# Mutating a minibinder against ribosomal protein L29

The target is the 50S ribosomal protein L29 from Bacillaceae.

Target sequence: MKHNLSLMEQNTLSRLRREEQSLQLQLDSLGRRLHFLRRIKQTYSDRHTHDHYQKKMGDVLREMQHLHRKLMMNRSKQEAISGAEPVKEEA

Starting binder sequence: MTEEEIKKRQKEFYFNQIFEFLTYITGYDEEEVYRVLTKAFKDVEFKDPEEAFAFFPKMVKLFKKLKKKKKK

Co-folded model of the target and the binder:
Amino acid sequence: MKHNLSLMEQNTLSRLRREEQSLQLQLDSLGRRLHFLRRIKQTYSDRHTHDHYQKKMGDVLREMQHLHRKLMMNRSKQEAISGAEPVKEEA
Amino acid sequence: MTEEEIKKRQKEFYFNQIFEFLTYITGYDEEEVYRVLTKAFKDVEFKDPEEAFAFFPKMVKLFKKLKKKKKK
């Protein structure tokens, strides 16, 4: 894909790419937290601990979903400006 | 990032997860949990998340002993 970007479009793309990196780092951090919360919930059968950590997992999942939507919007904005295929992170 | 910075961030992450858990289950003041956990964590390295998780039962046992002493 050839670049025909104005200076304004180049500046916007640069900002979007920095935001994308920040969102990805936050999602990675929440993923690690979710893993630990899941392990605590599975290991400690005390009713109060289990329910407490189940609630915490729900909160983390909702935040991850929110950030993931922001990431998808960000990548869509980048594609709209550059016409280039977004960078993909295959799981 | 350097290997040392990565290890430091990982240790901080594990510390925070254990700290949050211990504060919840013990009901101890956060400053006291932080002080005791910091001491216990000083000489510990974890190569992966499972080693860190195995540390949780040890800390639970320690804090249960401390809770009993404080009630006396």

All structures and binding effects described here came from prediction, and none was measured.

## The middle of binder helix 1

The Q17->E mutant was predicted to be a far stronger binder than the starting design. Q17 had hydrogen-bonded to target R33 and packed on F36. E17 kept F36, added L37 and formed a salt bridge with K56, plausibly a good use of negative charge on this basic surface. Elsewhere, the binder's N-terminal end gained contacts with target S22, L25 and Q26, while its E20 lost a salt bridge to R33, so the effect may not have been purely local. This mutant became the current lead.

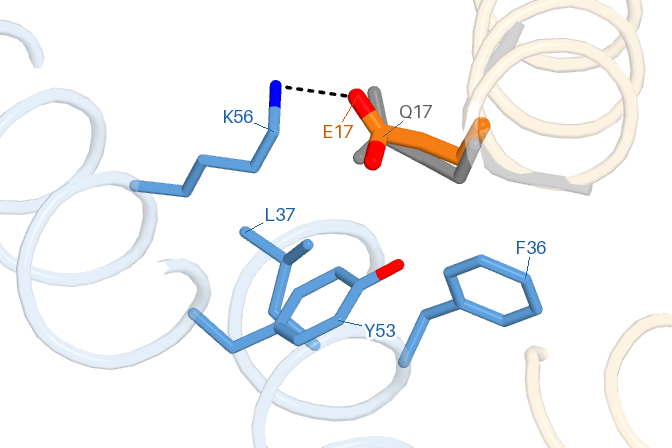
Q17->E near target F36, L37 and K56, with the old binder laid onto the new pose, the old side chain in gray, the new in orange and target residues in blue. These views use one predicted model apiece and draw its polar contacts as dashes; the text counts only contacts that most of the models share.

With I25->F and F55->A, the binder's modelled hold on the target was weaker. I25 had packed on target Y53, and the larger F25 also reached H48, T49 and H52. Binder position 55 had no steady target contact before or after. The contacts did not explain the decline, and both mutations were dropped.

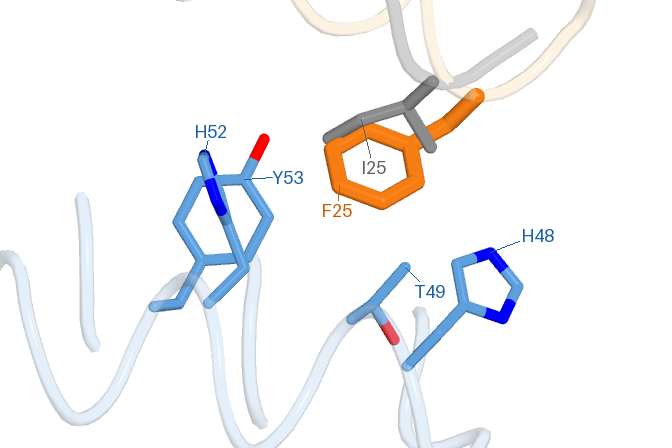
I25->F beside target H48, T49, H52 and Y53.

When F13->I and F21->Y were applied, binding was expected to weaken. The binder's F13 ring had lain against target R33, F36 and L37, whereas I13 reached only R33. Y21 kept the packing of F21 on target Y44 and Y53. Binder Q10 also lost its hydrogen bond to R33. Reduced hydrophobic cover at position 13 was a plausible cause, though the added hydroxyl at 21 could have contributed.

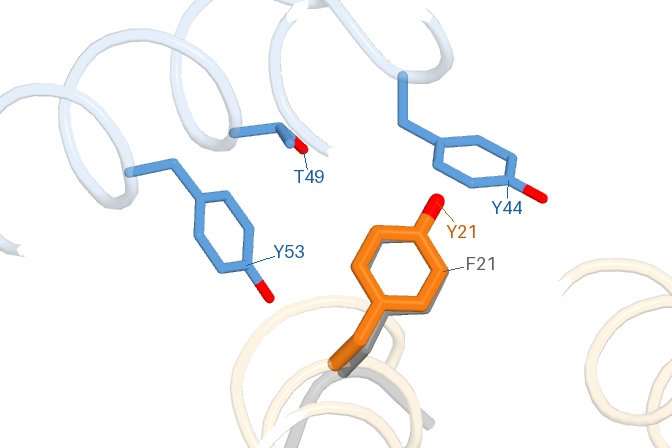
F21->Y beside target Y44, T49 and Y53.

## Helices 1 and 3 along the target's aromatic face

Where F13->I, I25->V and F53->D were made together, predicted affinity slipped. I13 again lost target F36 and L37, while V25 kept Y53 and added T49. Binder F53 had packed across target F36, R39, I40 and T43. D53 gave up all but R39, with which it formed a salt bridge, and hydrogen-bonded to H35. These polar contacts apparently could not make up for the lost aromatic packing.

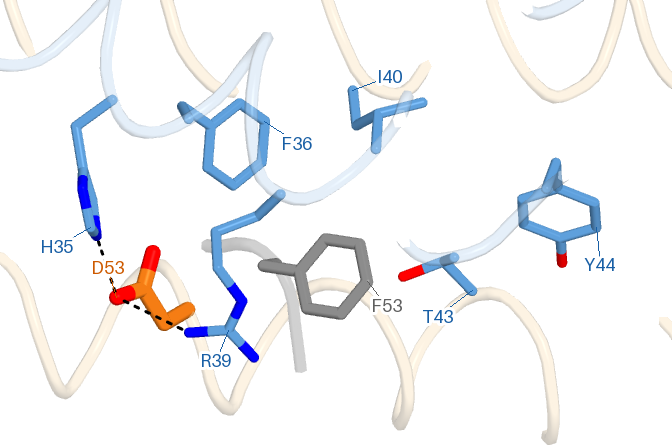
F53->D among target H35, F36, R39, I40 and T43.

For I25->F alone, the computed verdict was a roughly equivalent binder. The ring traded the isoleucine's contact with target Y53 for T49 and H52, and I25 was retained. This suggested that the earlier decline with F55->A came from that mutation or from the pairing, perhaps because F55 supported the binder's own fold.

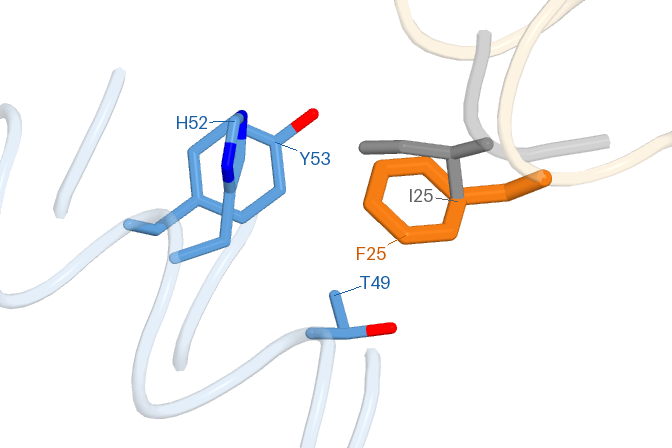
I25->F near target T49, H52 and Y53.

A52->I with F53->Y was likely detrimental to binding, by prediction, relative to the current lead. I52 packed on target F36, as A52 had. Y53 on the binder hydrogen-bonded to target H35 and kept F36 and R39, but left I40 and T43. Binder P49 and E50 also lost contacts with H35. The hydroxyl may have drawn the ring away from its hydrophobic site, or the bulkier I52 may have displaced the helix.

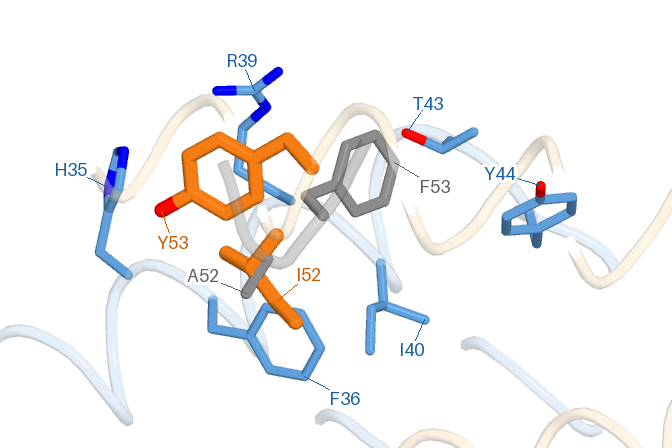
F53->Y and A52->I near target H35, F36, R39, I40 and T43.

## Charged positions and the N-terminal end

The E20->F mutant was a weaker predicted binder than the current lead. E20 had formed a salt bridge with target K56, whereas F20 packed on H52. A bulky, uncharged ring seemed a poor match for this polar edge, although its size and the missing charge could not be told apart as causes.

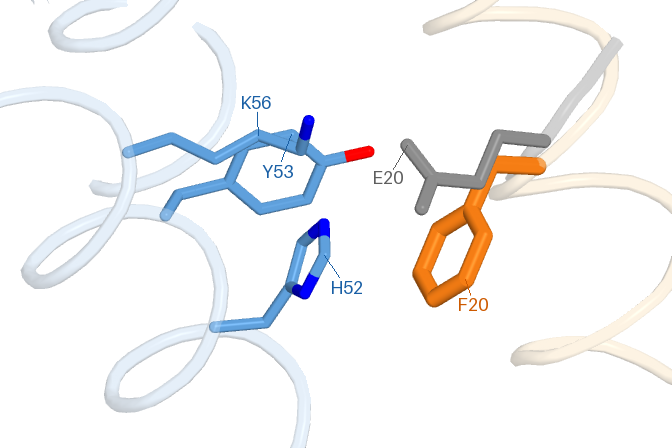
E20->F beside target H52, Y53 and K56.

In the E3->K mutant, the binder's computed hold was essentially unchanged. E3 had only grazed target L25, and K3 made no steady contact. Charge appeared to matter little this far from the center of the interface, and E3 stayed.

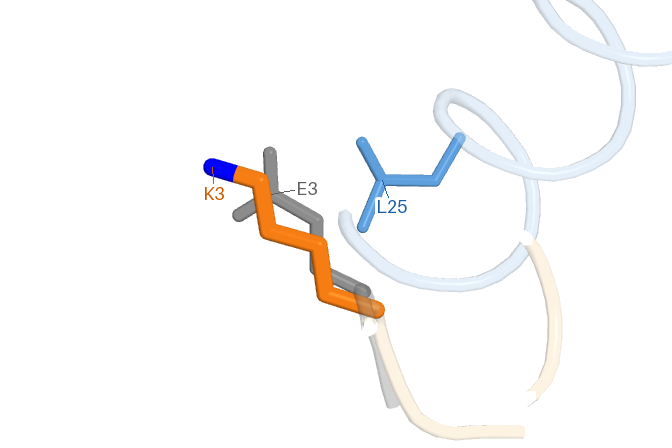
E3->K near target L25.

When E20->R, P49->A and E50->D were applied, binding was predicted to weaken sharply. No reliable pose emerged, so only the old contacts offered clues. E20 had paired with target K56, P49 had packed on R32, H35 and F36, and E50 had hydrogen-bonded to H35 and formed a salt bridge with R39. Arginine might have repelled K56, alanine offered less packing surface, and the shorter aspartate might have fallen short of its partners.

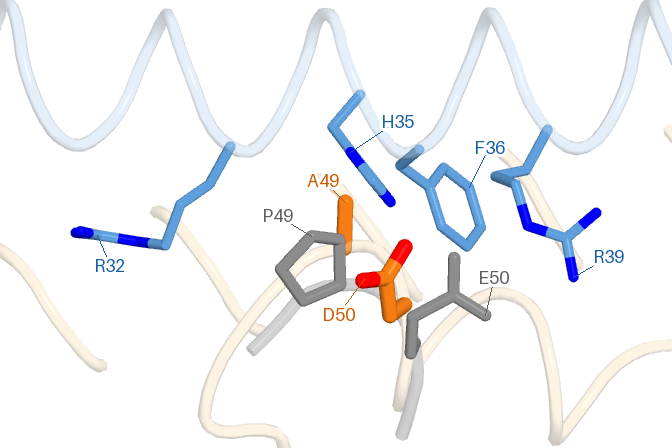
P49->A and E50->D near target R32, H35, F36 and R39, with the mutant laid onto the earlier design's pose.

Where I6->V, Q10->L and R35->E were made, modelled affinity climbed. V6 kept the contact of I6 with target L25 but lost Q26. Q10 had hydrogen-bonded to target S29 and R33, and L10 instead packed on R32, whose long side chain offers nonpolar surface. The backbone of binder K47 also gained a hydrogen bond to R32. Binder position 35 made no steady contact in either form, though its new negative charge may have suited the basic target. No single mutation could be credited, and all were carried into the current lead.

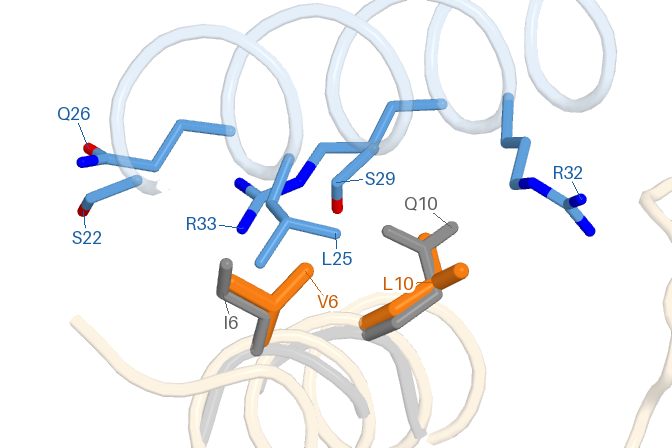
I6->V and Q10->L along target L25, Q26, S29, R32 and R33.

## Around target F36 and Y53

For Y14->K with E17->Q, the predicted verdict was a severely impaired binder, with no dependable pose. Y14 had packed on target F36, while E17 had touched F36 and L37 and paired with K56. The mutant undid the earlier gain at position 17 and replaced an aromatic ring with a positive charge near the target's arginines. Either change could have hurt.

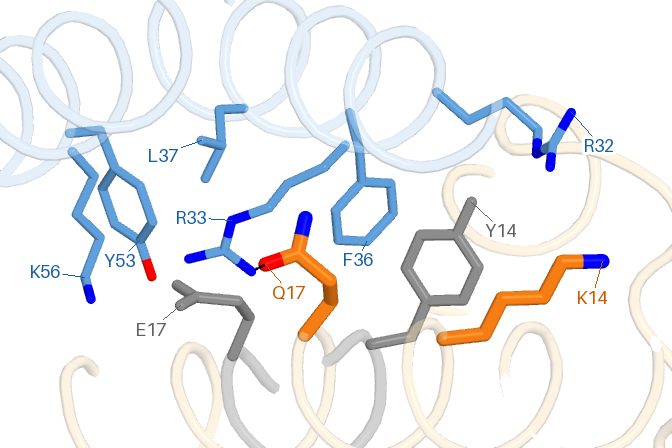
E17->Q and Y14->K near target R32, R33, F36, L37 and K56.

I25->F, tried on the updated lead, was about neutral for predicted binding. F25 extended the isoleucine's packing on target Y53 to H48, T49 and H52. Touching more residues brought no clear benefit at this end of the interface, so I25 remained.

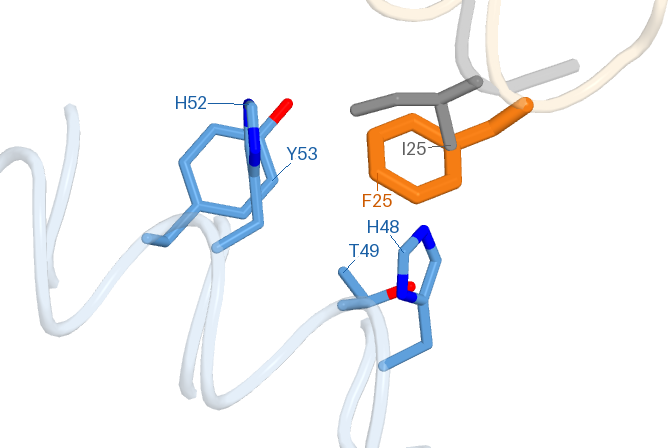
I25->F against target H48, T49, H52 and Y53.

The mutant combining E17->W, F21->M and A52->L was a far weaker predicted binder than the current lead, and it could not be placed confidently on the target. It removed the E17 salt bridge to target K56 and the F21 ring that had packed on Y44 and Y53. It also put larger side chains at positions 17 and 52, both of which had touched target F36. Crowding there was a possible contributor.

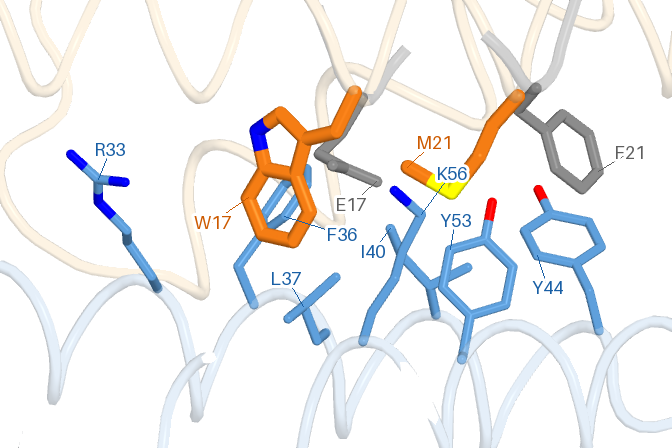
E17->W and F21->M near target F36, L37, Y44, Y53 and K56, with the mutant laid onto the earlier design's pose.

With L10->M and I18->L, the binder's modelled hold was weaker. M10 extended the leucine's contact with target R32 to S29 and R33, while L18 lost the light touch of I18 on F36. The hydrogen bond from the binder's K47 backbone to R32 disappeared, as did packing of E17 on target L37 and of I25 on target Y53. Even these conservative swaps may have shifted how helix 1 sat.

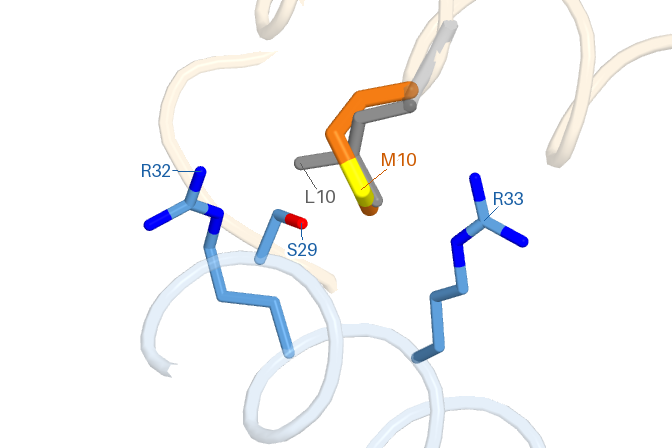
L10->M beside target S29, R32 and R33.

## The edges of the interface

When P57->L and K71->E were applied, binding was expected to strengthen. P57 had only brushed target Y44, and L57 lightly touched both T43 and Y44. Binder position 71 had no steady contact either way. Elsewhere, binder F21 gained packing on target I40, while I25 lost Y53. These small shifts did not clearly explain the gain. Removing a proline may have steadied helix 3, and the charge reversal may have helped at a distance. Both mutations joined the current lead.

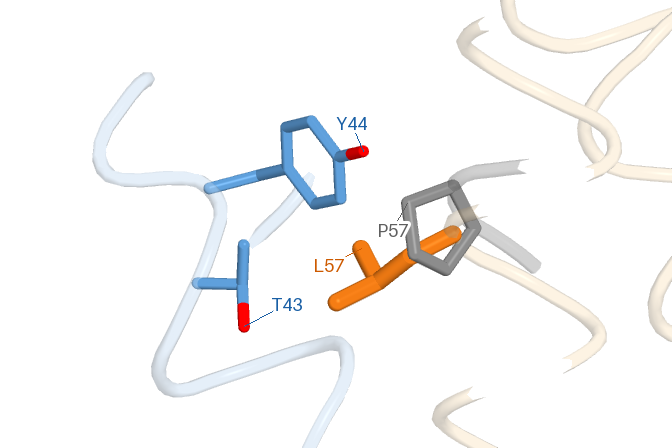
P57->L near target T43 and Y44.

Where R9->L, E20->M and D48->H were made, computed affinity was roughly preserved. Binder positions 9 and 48 only skimmed target R33 and R32, respectively, before and after. M20 lost the glutamate's hydrogen bond to target H52 and its salt bridge with K56. That salt bridge therefore seemed dispensable, unless the other mutations compensated, and the earlier trouble with F20 may have owed something to bulk. The current lead was kept.

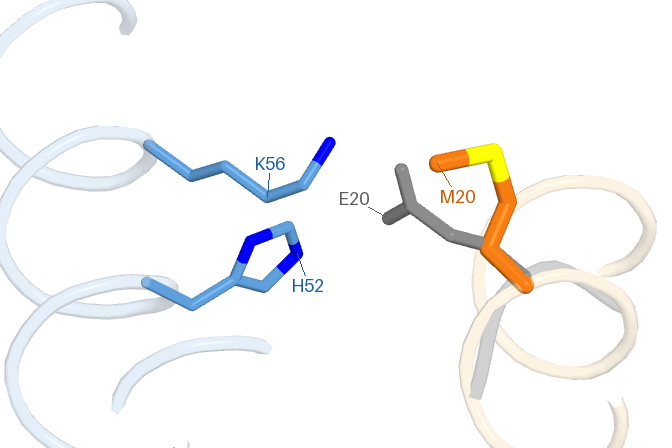
E20->M near target H52 and K56.

For F13->V, I25->L and E50->R, the predicted verdict was a greatly impaired binder. V13 kept target R33 but lost F36 and L37, as I13 had. L25 added target Y53 to the isoleucine's contact with H52. E50 had hydrogen-bonded to target H35 and paired with R39, whereas R50 placed a positive charge close to that arginine. Repulsion and lost aromatic packing were the likeliest causes, though neither was tested alone.

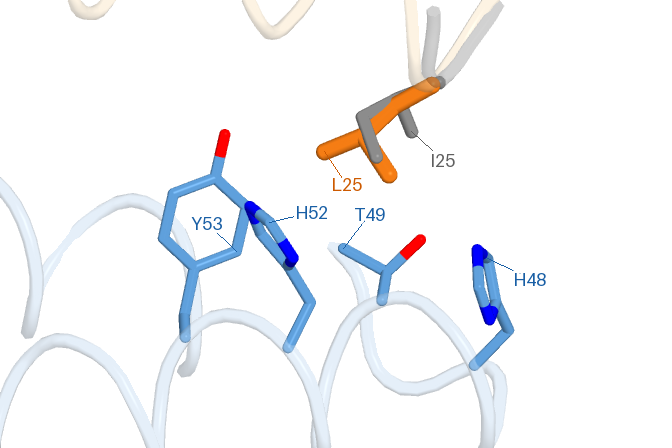
I25->L beside target H48, T49, H52 and Y53.

## The whole interface

The best design carried I6->V, Q10->L, Q17->E, R35->E, P57->L and K71->E. It had a confidently modelled interface and was predicted to bind far better than the starting design.

Final binder sequence: MTEEEVKKRLKEFYFNEIFEFLTYITGYDEEEVYEVLTKAFKDVEFKDPEEAFAFFLKMVKLFKKLKKKKEK

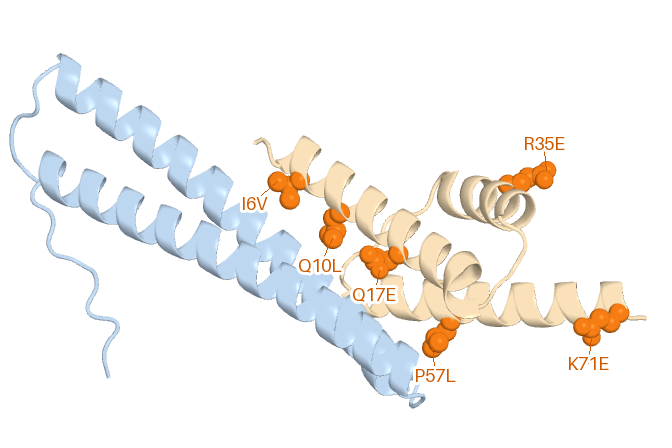
The final complex, with the target in pale blue, the binder in pale orange and side chains that differ from the start as orange spheres.

The predictions favored a binder that covered the target's hydrophobic stretch of F36, L37, I40, Y44 and Y53 with aromatic rings at positions 13, 14, 21, 53 and 56, alongside a small A52. Mutants that shrank F13, made F53 more polar or enlarged A52 all fared worse, although always with other mutations present.

Around that core, the predictions favored acidic side chains facing the target's basic ones. The clearest case was E17 against K56, with E50 against R39 and H35 supported less directly. L10 and P49 packed on target R32, while binder positions 3 and 25 tolerated the single substitutions tried. The changes to avoid, by these predictions, were a bulky ring at position 20, positive charge facing target R39 or K56, and the exchange of central aromatic packing for polar contacts.